The target is a cell surface lipoprotein from Methanosarcina acetivorans.

Target sequence: MIRRSLFYPETLELKNGETLVWKNLNRPKQSFTLVSEEGLFDDQVIAYGKSFSYTFDKAGDYNFKLEEIPDAELIVIVN

Starting nanobody, numbered sequentially along the chain: QVKLEESGGGLVQAGGSLRLSCAASERTLSRYNMAWFRQAPGAEREFVAVIDWDGDVTYYADSVKGRFTISRDNAKVTVYLQMNNLKREDTAVYFCAVTRDGIVLLTLSQFLYWGQGTQVTVSS

In silico complex, binder last:
Amino acid sequence: MIRRSLFYPETLELKNGETLVWKNLNRPKQSFTLVSEEGLFDDQVIAYGKSFSYTFDKAGDYNFKLEEIPDAELIVIVN
Amino acid sequence: QVKLEESGGGLVQAGGSLRLSCAASERTLSRYNMAWFRQAPGAEREFVAVIDWDGDVTYYADSVKGRFTISRDNAKVTVYLQMNNLKREDTAVYFCAVTRDGIVLLTLSQFLYWGQGTQVTVSS
Repeated sequence: MIRRSLFYPETLELKNGETLVWKNLNRPKQSFTLVSEEGLFDDQVIAYGKSFSYTFDKAGDYNFKLEEIPDAELIVIVN
Repeated sequence: QVKLEESGGGLVQAGGSLRLSCAASERTLSRYNMAWFRQAPGAEREFVAVIDWDGDVTYYADSVKGRFTISRDNAKVTVYLQMNNLKREDTAVYFCAVTRDGIVLLTLSQFLYWGQGTQVTVSS
């Protein structure tokens, strides 16, 4: 299992209306599937060099993970 | 630890151009993805552009797309930001920063090492 402390942070705080961008700059080149556990969007396959953007418009705590790296979790706190 | 030093900032008239440089102290820069961020007075630091270690993949904030170009010269261990058609809203301190490979959130917390910044001031 590859350690990913640099790939996917643990917790972010955002203000309502802010946009996050996930950019796939992984080496070796591979696709990742971004999952919103609260269903903010359908699963997003992000190929190398591609990105996905999401603008948060409701306060709350939102959880994200990458299917290919189950231990990679992100919590976004929108205030 | 990577030391980053920006240069090329200054005062420029609206519509003008500047080229910023970010030099690294060692050859380790060739293993990092590089980004520029900026911070206007009274504002939070915001993403501008990112380039991968090969120089093949770039991404730009919408506010600068079409006007700014990020590039790198790995032989000189330097990253550049060419800024054309500058506007008053581009006035800010510009910071270079590095991150490693992976799925990278284009946020401050994802970047490992930061330069001290260089001031860009656009007058009308």

All structures and binding effects here are computed predictions, not measurements.

Problem 1. In the binder's CDR3, Leu105 rests against target Pro9, Leu20, Trp22 and Leu74, Gln110 meets target Pro9, and Leu112 has no stable partner. What do L105R, Q110Y and L112N do together?

Solution. They are predicted to destabilize the complex, so the starting design remains the incumbent. Arg105 forms a salt bridge with target Glu10 but loses Pro9 and Leu20, while Tyr110 only grazes Glu10. Placing a charge on a hydrophobic patch is a plausible cost, though the trial does not isolate it.

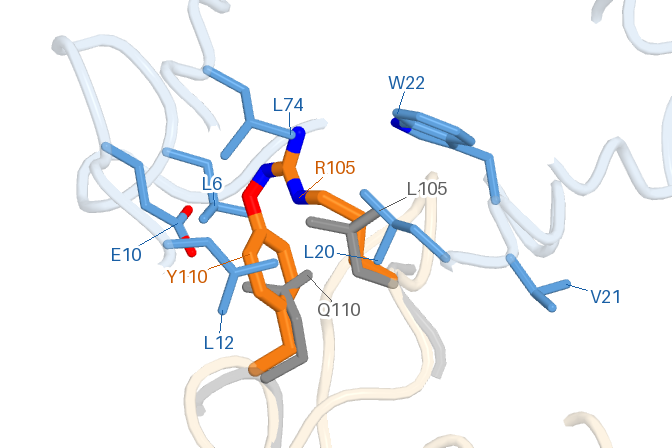
L105R and Q110Y near target Glu10, Leu20 and Trp22, with old side chains gray, new ones orange and target residues blue. Dashes in these pictures mark polar contacts in a single prediction; the text follows the consensus of the predictions, so the two can differ.

Problem 2. Binder Val50 grazes target Leu25, Ile103 nestles among target Trp22, Asn24, Phe32 and Leu66, and Gln110 touches target Pro9. How do V50L, I103L and Q110V fare?

Solution. The calculation disfavors them. Leu50 meets target Leu25 more fully, and Val110 adds target Tyr8. Leu103 gains target Phe7, Ile46 and a backbone hydrogen bond to Leu6, but gives up Phe32. The contacts do not readily explain the result.

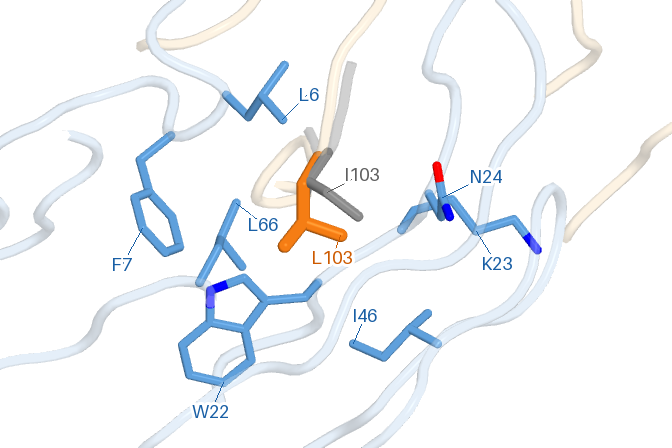
I103L among target Phe7, Trp22, Ile46 and Leu66.

Problem 3. Binder Asn33 touches target Leu25, and Leu105 covers the patch around target Trp22. Leu106 lies against target Val21 and Lys23, pairing backbones with Val21. What follows from N33A, L105D and L106M?

Solution. The set is strongly disfavored, and no reliable binding arrangement emerges. Burying aspartate in a hydrophobic patch is probably costly, but the other replacements may contribute.

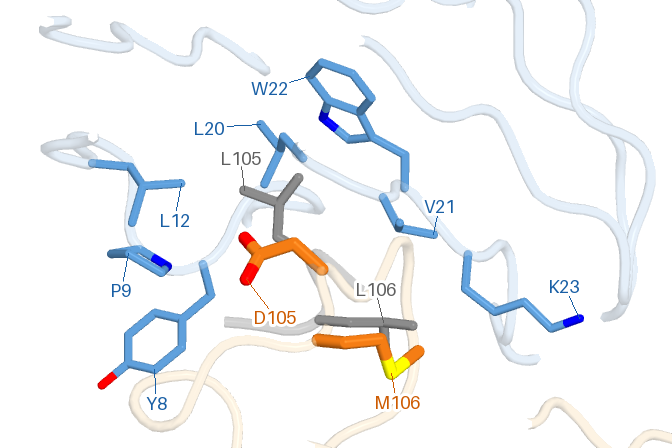
L105D and L106M with target Leu20, Val21, Trp22 and Lys23.

Problem 4. Binder Arg100 in CDR3 makes no lasting contact with the target. Does R100Y matter?

Solution. It is predicted to destabilize the complex. Tyr100 finds no partner either, and binder Trp53 and Asp54 gain contacts with target Lys29, so the contacts leave the loss unexplained.

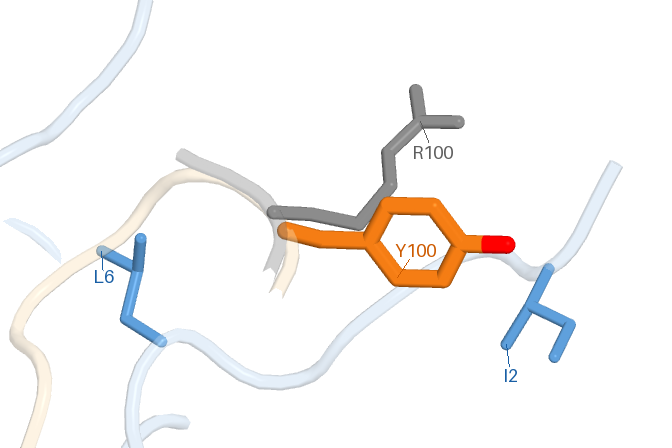
R100Y with target Ile2 and Leu6.

Problem 5. Binder Ile103 sits among target Trp22, Asn24, Phe32 and Leu66. What is the effect of I103G?

Solution. The replacement is disfavored. The binder shifts, and Gly103 merely brushes target Leu25 and Asn26. Glycine has no side chain to fill this largely hydrophobic pocket, and it may also loosen the loop.

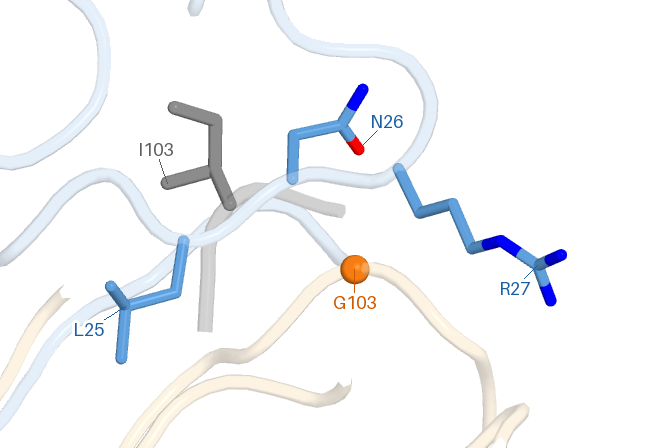
I103G near target Leu25, Asn26 and Arg27, with the old binder overlaid on the new pose.

Problem 6. Binder Leu106 pairs its backbone with target Val21 and lays its side chain against Val21 and Lys23. How does L106H compare?

Solution. It is predicted to destabilize the complex greatly, and the binder can no longer be placed with confidence. A rigid, polar ring probably fits this target strand less well than leucine and may disturb the backbone pairing.

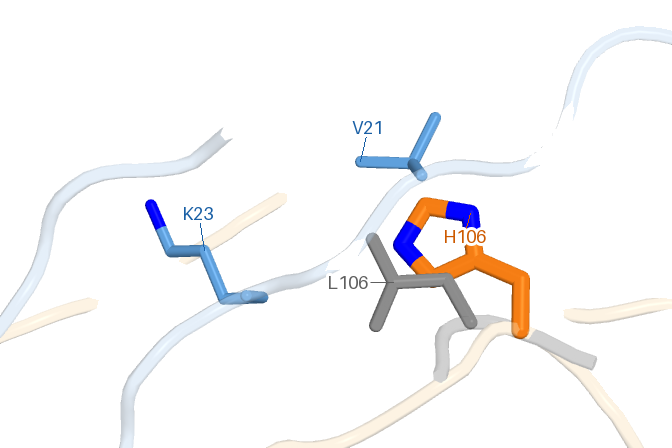
L106H beside target Val21 and Lys23.

Problem 7. Binder Asp101 touches target Asn26 and Arg27, while Ile103 and Leu105 occupy the hydrophobic surfaces around target Trp22. What comes of D101E, I103M and L105V?

Solution. The calculation favors the incumbent. Glu101 keeps the same neighbors and Met103 adds target Phe7 and Ile46, but Val105 loses target Pro9 and Leu74. Valine may be too short to span its patch, although any of the replacements could be responsible.

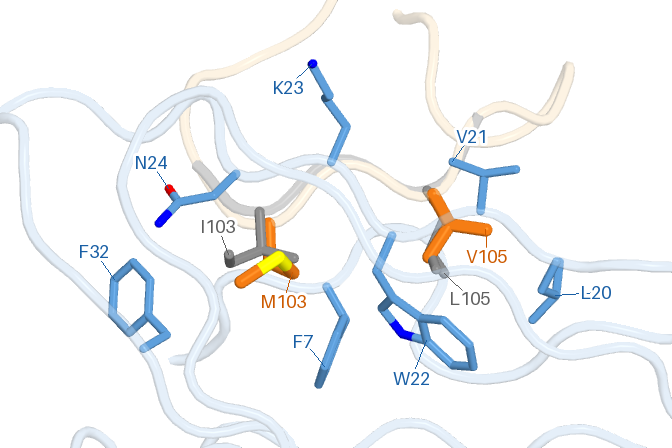
I103M and L105V with target Phe7, Leu20, Trp22 and Phe32.

Problem 8. The backbone of binder Gly102 hydrogen-bonds to those of target Leu25 and Asn26. What happens with G102D?

Solution. A less stable complex is predicted. Asp102 contacts target Asn26 and keeps that hydrogen bond, but loses the one to Leu25. Glycine's small size and flexibility probably let the backbones approach closely.

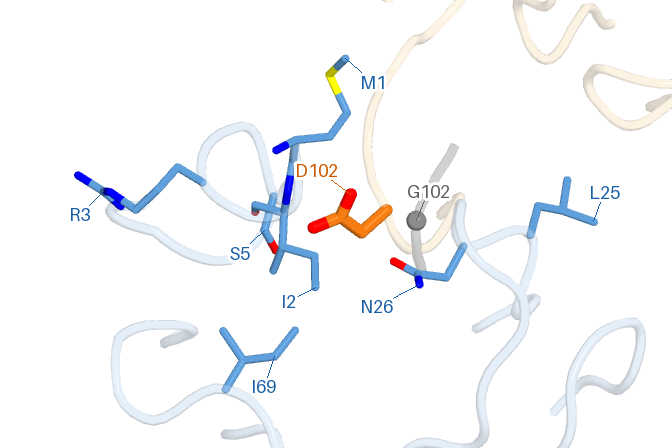
G102D with target Ser5, Leu25 and Asn26.

Problem 9. In CDR1, binder Asn33 leans on target Leu25. How does N33W fare?

Solution. The calculation strongly disfavors it and yields no dependable bound structure. Tryptophan may simply be too large for the space beside target Leu25.

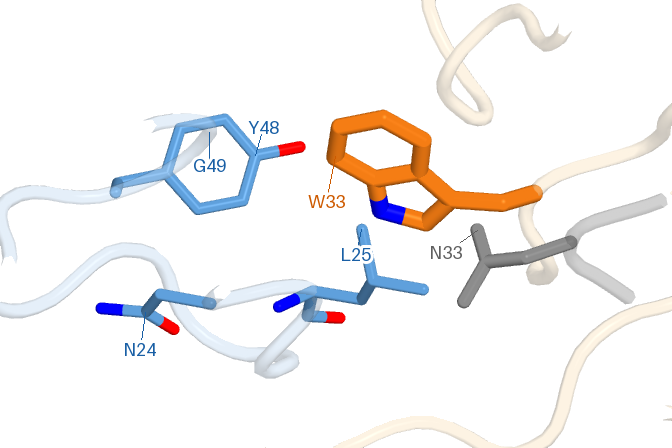
N33W near target Leu25, Tyr48 and Gly49.

Problem 10. Binder Asp54 in CDR2 has no consistent target partner. What does the charge reversal D54R do?

Solution. It is predicted to destabilize the complex. Arg54 also lacks a partner, and no lost contact accounts for the result. A positive charge may be unwelcome near target Arg27 and Lys29.

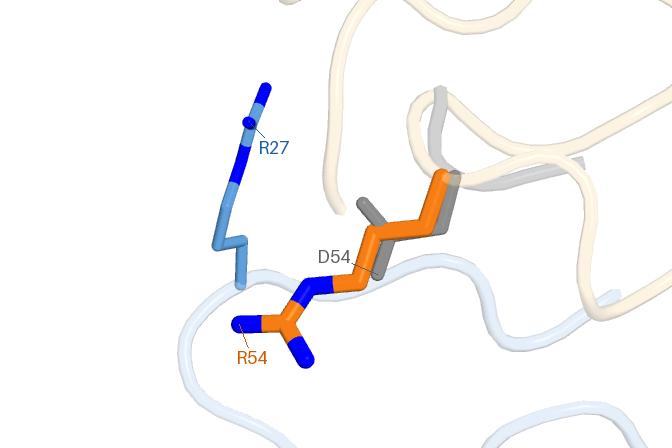
D54R with target Arg27.

Problem 11. Binder Thr107 in CDR3 only skims target Leu12 and Leu20. What is the effect of T107L?

Solution. The replacement is disfavored. Leu107 does settle against both target leucines, so the contacts offer no explanation. Added hydrophobic contact does not guarantee better predicted binding.

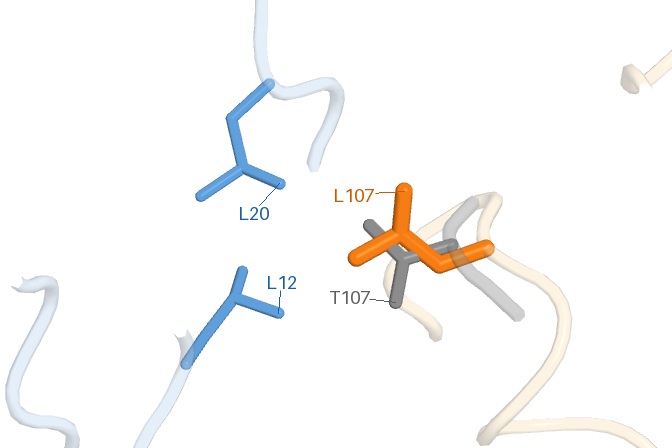
T107L beside target Leu12 and Leu20.

Problem 12. Binder Arg31 in CDR1 has no stable partner, Trp53 in CDR2 lies against target Arg27, and Gln110 touches target Pro9. How do R31D, W53Y and Q110N compare with the incumbent?

Solution. They are predicted to stabilize the complex, and all three pass into the new incumbent. Asp31 makes a backbone hydrogen bond to target Arg27, Tyr53 contacts target Arg27 and Lys29, and Asn110 hydrogen-bonds to the backbone of target Tyr8. Binder Asp54 also gains a salt bridge with target Lys29. Exchanging positive for negative charge plausibly suits this basic loop, but no single replacement can be credited.

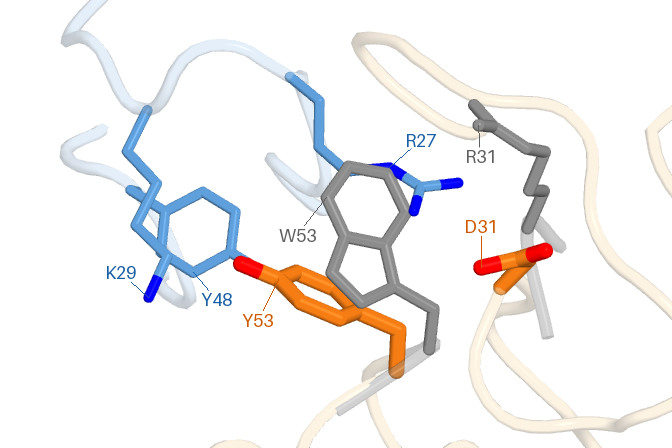
W53Y and R31D with target Arg27, Lys29 and Tyr48.

Problem 13. Binder Leu106 pairs with target Val21 and touches Lys23, Ser109 grazes target Tyr8 and Pro9, and Asn110 bonds to the backbone of that tyrosine. What follows from L106Y, S109G and N110H?

Solution. A large destabilization is predicted. His110 retains its hydrogen bond, but Tyr106 loses the backbone pairing and target Lys23, and Gly109 has no steady partner. The incumbent's salt bridge from Asp101 to target Arg27 also disappears. As with L106H, a ring at 106 may disrupt the pairing, though here it is not tested alone.

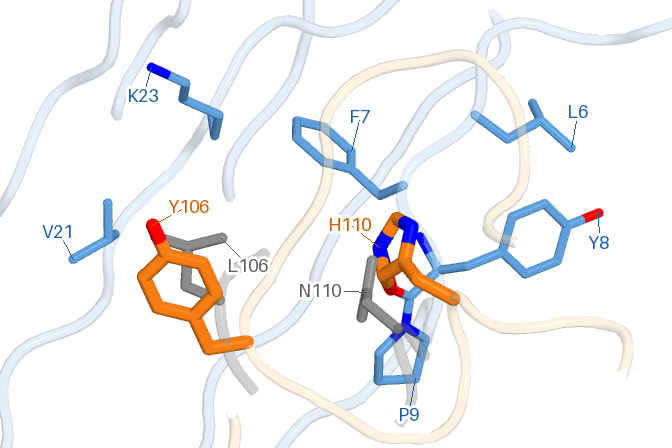
N110H and L106Y with target Tyr8, Pro9, Val21 and Lys23.

Problem 14. Binder Asn33 touches target Leu25, Tyr53 meets target Arg27 and Lys29, and Gly102 bonds to the target backbone at Leu25 and Asn26. What do N33T, Y53I and G102N do?

Solution. They are heavily disfavored, leaving the binder's placement uncertain. A side chain at 102 is a reasonable suspect given G102D, but the three effects cannot be separated.

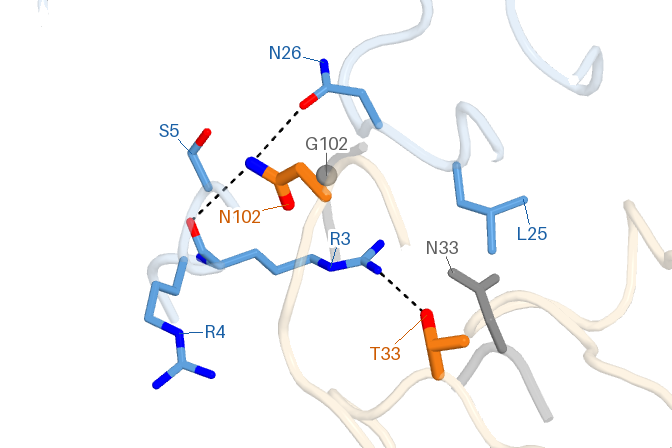
G102N and N33T with target Ser5, Leu25 and Asn26.

Problem 15. Binder Asn33 rests against target Leu25. What happens with N33H?

Solution. The calculation favors it, and His33 joins the incumbent. It keeps the contact with target Leu25 and adds a hydrogen bond to that residue's backbone. Histidine seems to offer a polar group with enough reach, without the bulk of tryptophan.

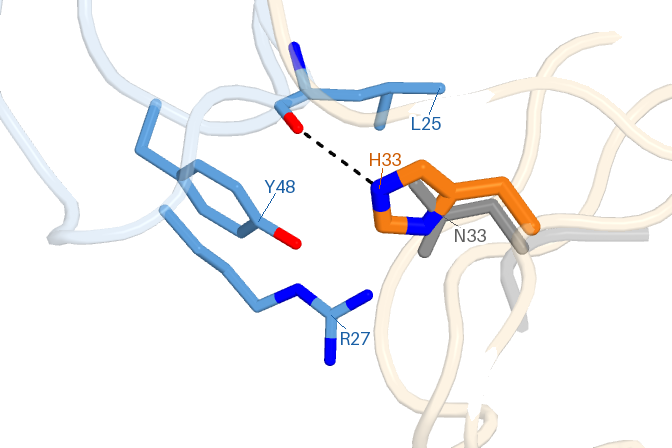
N33H with target Leu25, Arg27 and Tyr48.

Problem 16. Binder Asp101 touches target Asn26 and forms a salt bridge with Arg27, Gly102 pairs with the adjoining target backbone, and Ser109 now contacts target Pro9. How do D101W, G102Q and S109W fare?

Solution. They are predicted to destabilize the complex severely, and no trustworthy arrangement is found. Losing the charge pair and crowding a close backbone approach are both plausible causes.

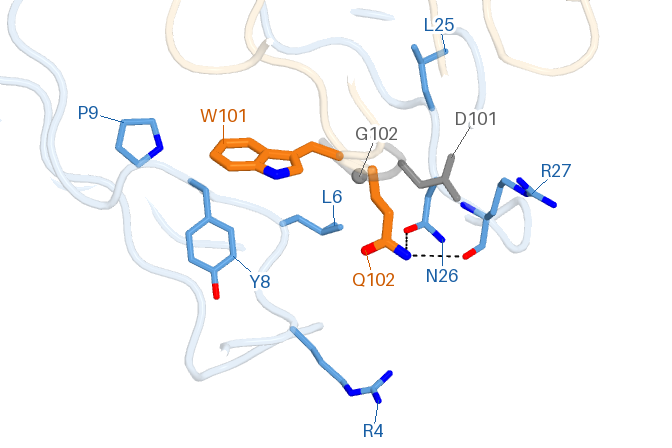
G102Q and D101W near target Leu25, Asn26 and Arg27.

Problem 17. Binder Thr107 still lightly touches target Leu12 and Leu20. What does T107L do in the present incumbent?

Solution. It is again disfavored. Leu107 engages both leucines, while binder Ser109 loses target Pro9. That loss does not occur in trial 11, so the contacts supply no common cause.

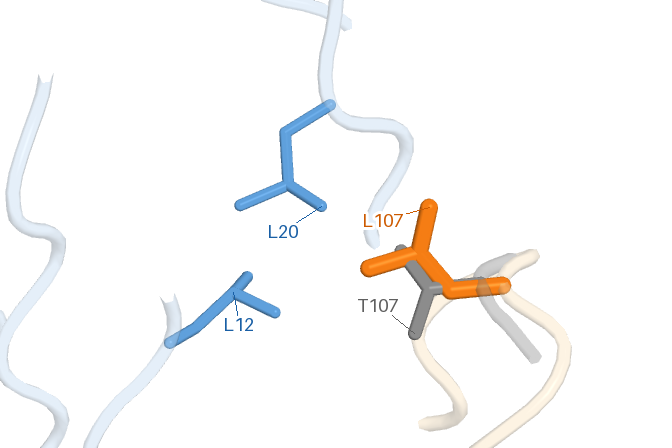
T107L with target Leu12 and Leu20.

Problem 18. Binder Asp101 lies against target Asn26 and Arg27, pairing its charge with the arginine. What is the effect of D101A alone?

Solution. The calculation strongly disfavors it. Ala101 loses those partners and only brushes target Ser5, Leu6 and Tyr8. Binder Asp31 loses its bond to target Arg27, and Ile103 loses target Leu66. The aspartate probably anchors CDR3 to the basic loop and helps position its neighbors.

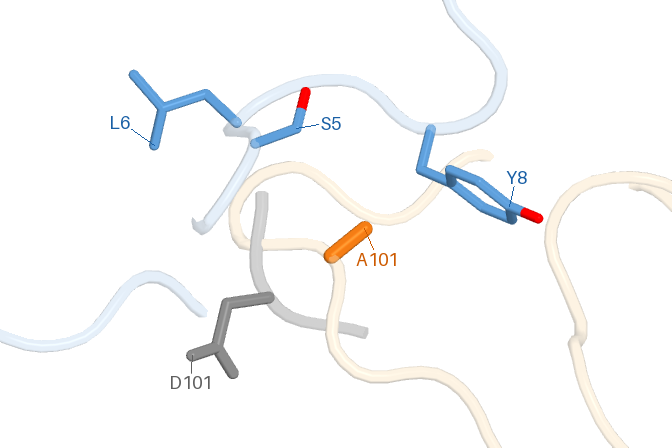
D101A near target Ser5, Leu6 and Tyr8, with the old binder overlaid on the new pose.

The best design overall carries R31D, N33H, W53Y and Q110N. The calculation favors it far above the start and models its interface with confidence.

Final sequence: QVKLEESGGGLVQAGGSLRLSCAASERTLSDYHMAWFRQAPGAEREFVAVIDYDGDVTYYADSVKGRFTISRDNAKVTVYLQMNNLKREDTAVYFCAVTRDGIVLLTLSNFLYWGQGTQVTVSS

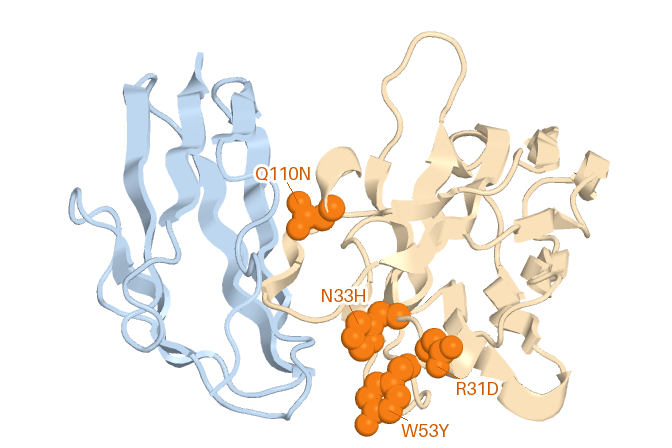
The final complex, with the target pale blue, the binder pale orange and side chains that differ from the start as orange spheres.

The predictions favor a binder whose CDR3 runs along the target from Val21 to Asn26, held by backbone hydrogen bonds from binder Gly102, Val104 and Leu106. They prefer glycine at 102 and well-fitted aliphatic side chains nearby: isoleucine at 103 for the pocket of target Trp22, Phe32 and Leu66, leucine at 105 for target Leu20, Trp22 and Leu74, and leucine at 106 against target Val21.

Around target Arg27 and Lys29, they favor an acidic binder surface, with Asp101 forming a salt bridge and Asp54 retained. Histidine at 33 supplies a hydrogen bond to the target backbone, while Asp31, Tyr53 and Asn110 are supported only as a group. Binder Asp52, Val57 and Tyr59 also line the interface but are untested.

The predictions advise against stripping the side chain from 101 or 103, adding one at 102, or placing histidine at 106, tryptophan at 33 or arginine at 54. Charge at 105 also looks unfavorable, though it is only tried in combinations. Tyrosine at 100 and leucine at 107 are disfavored for reasons the contacts do not reveal.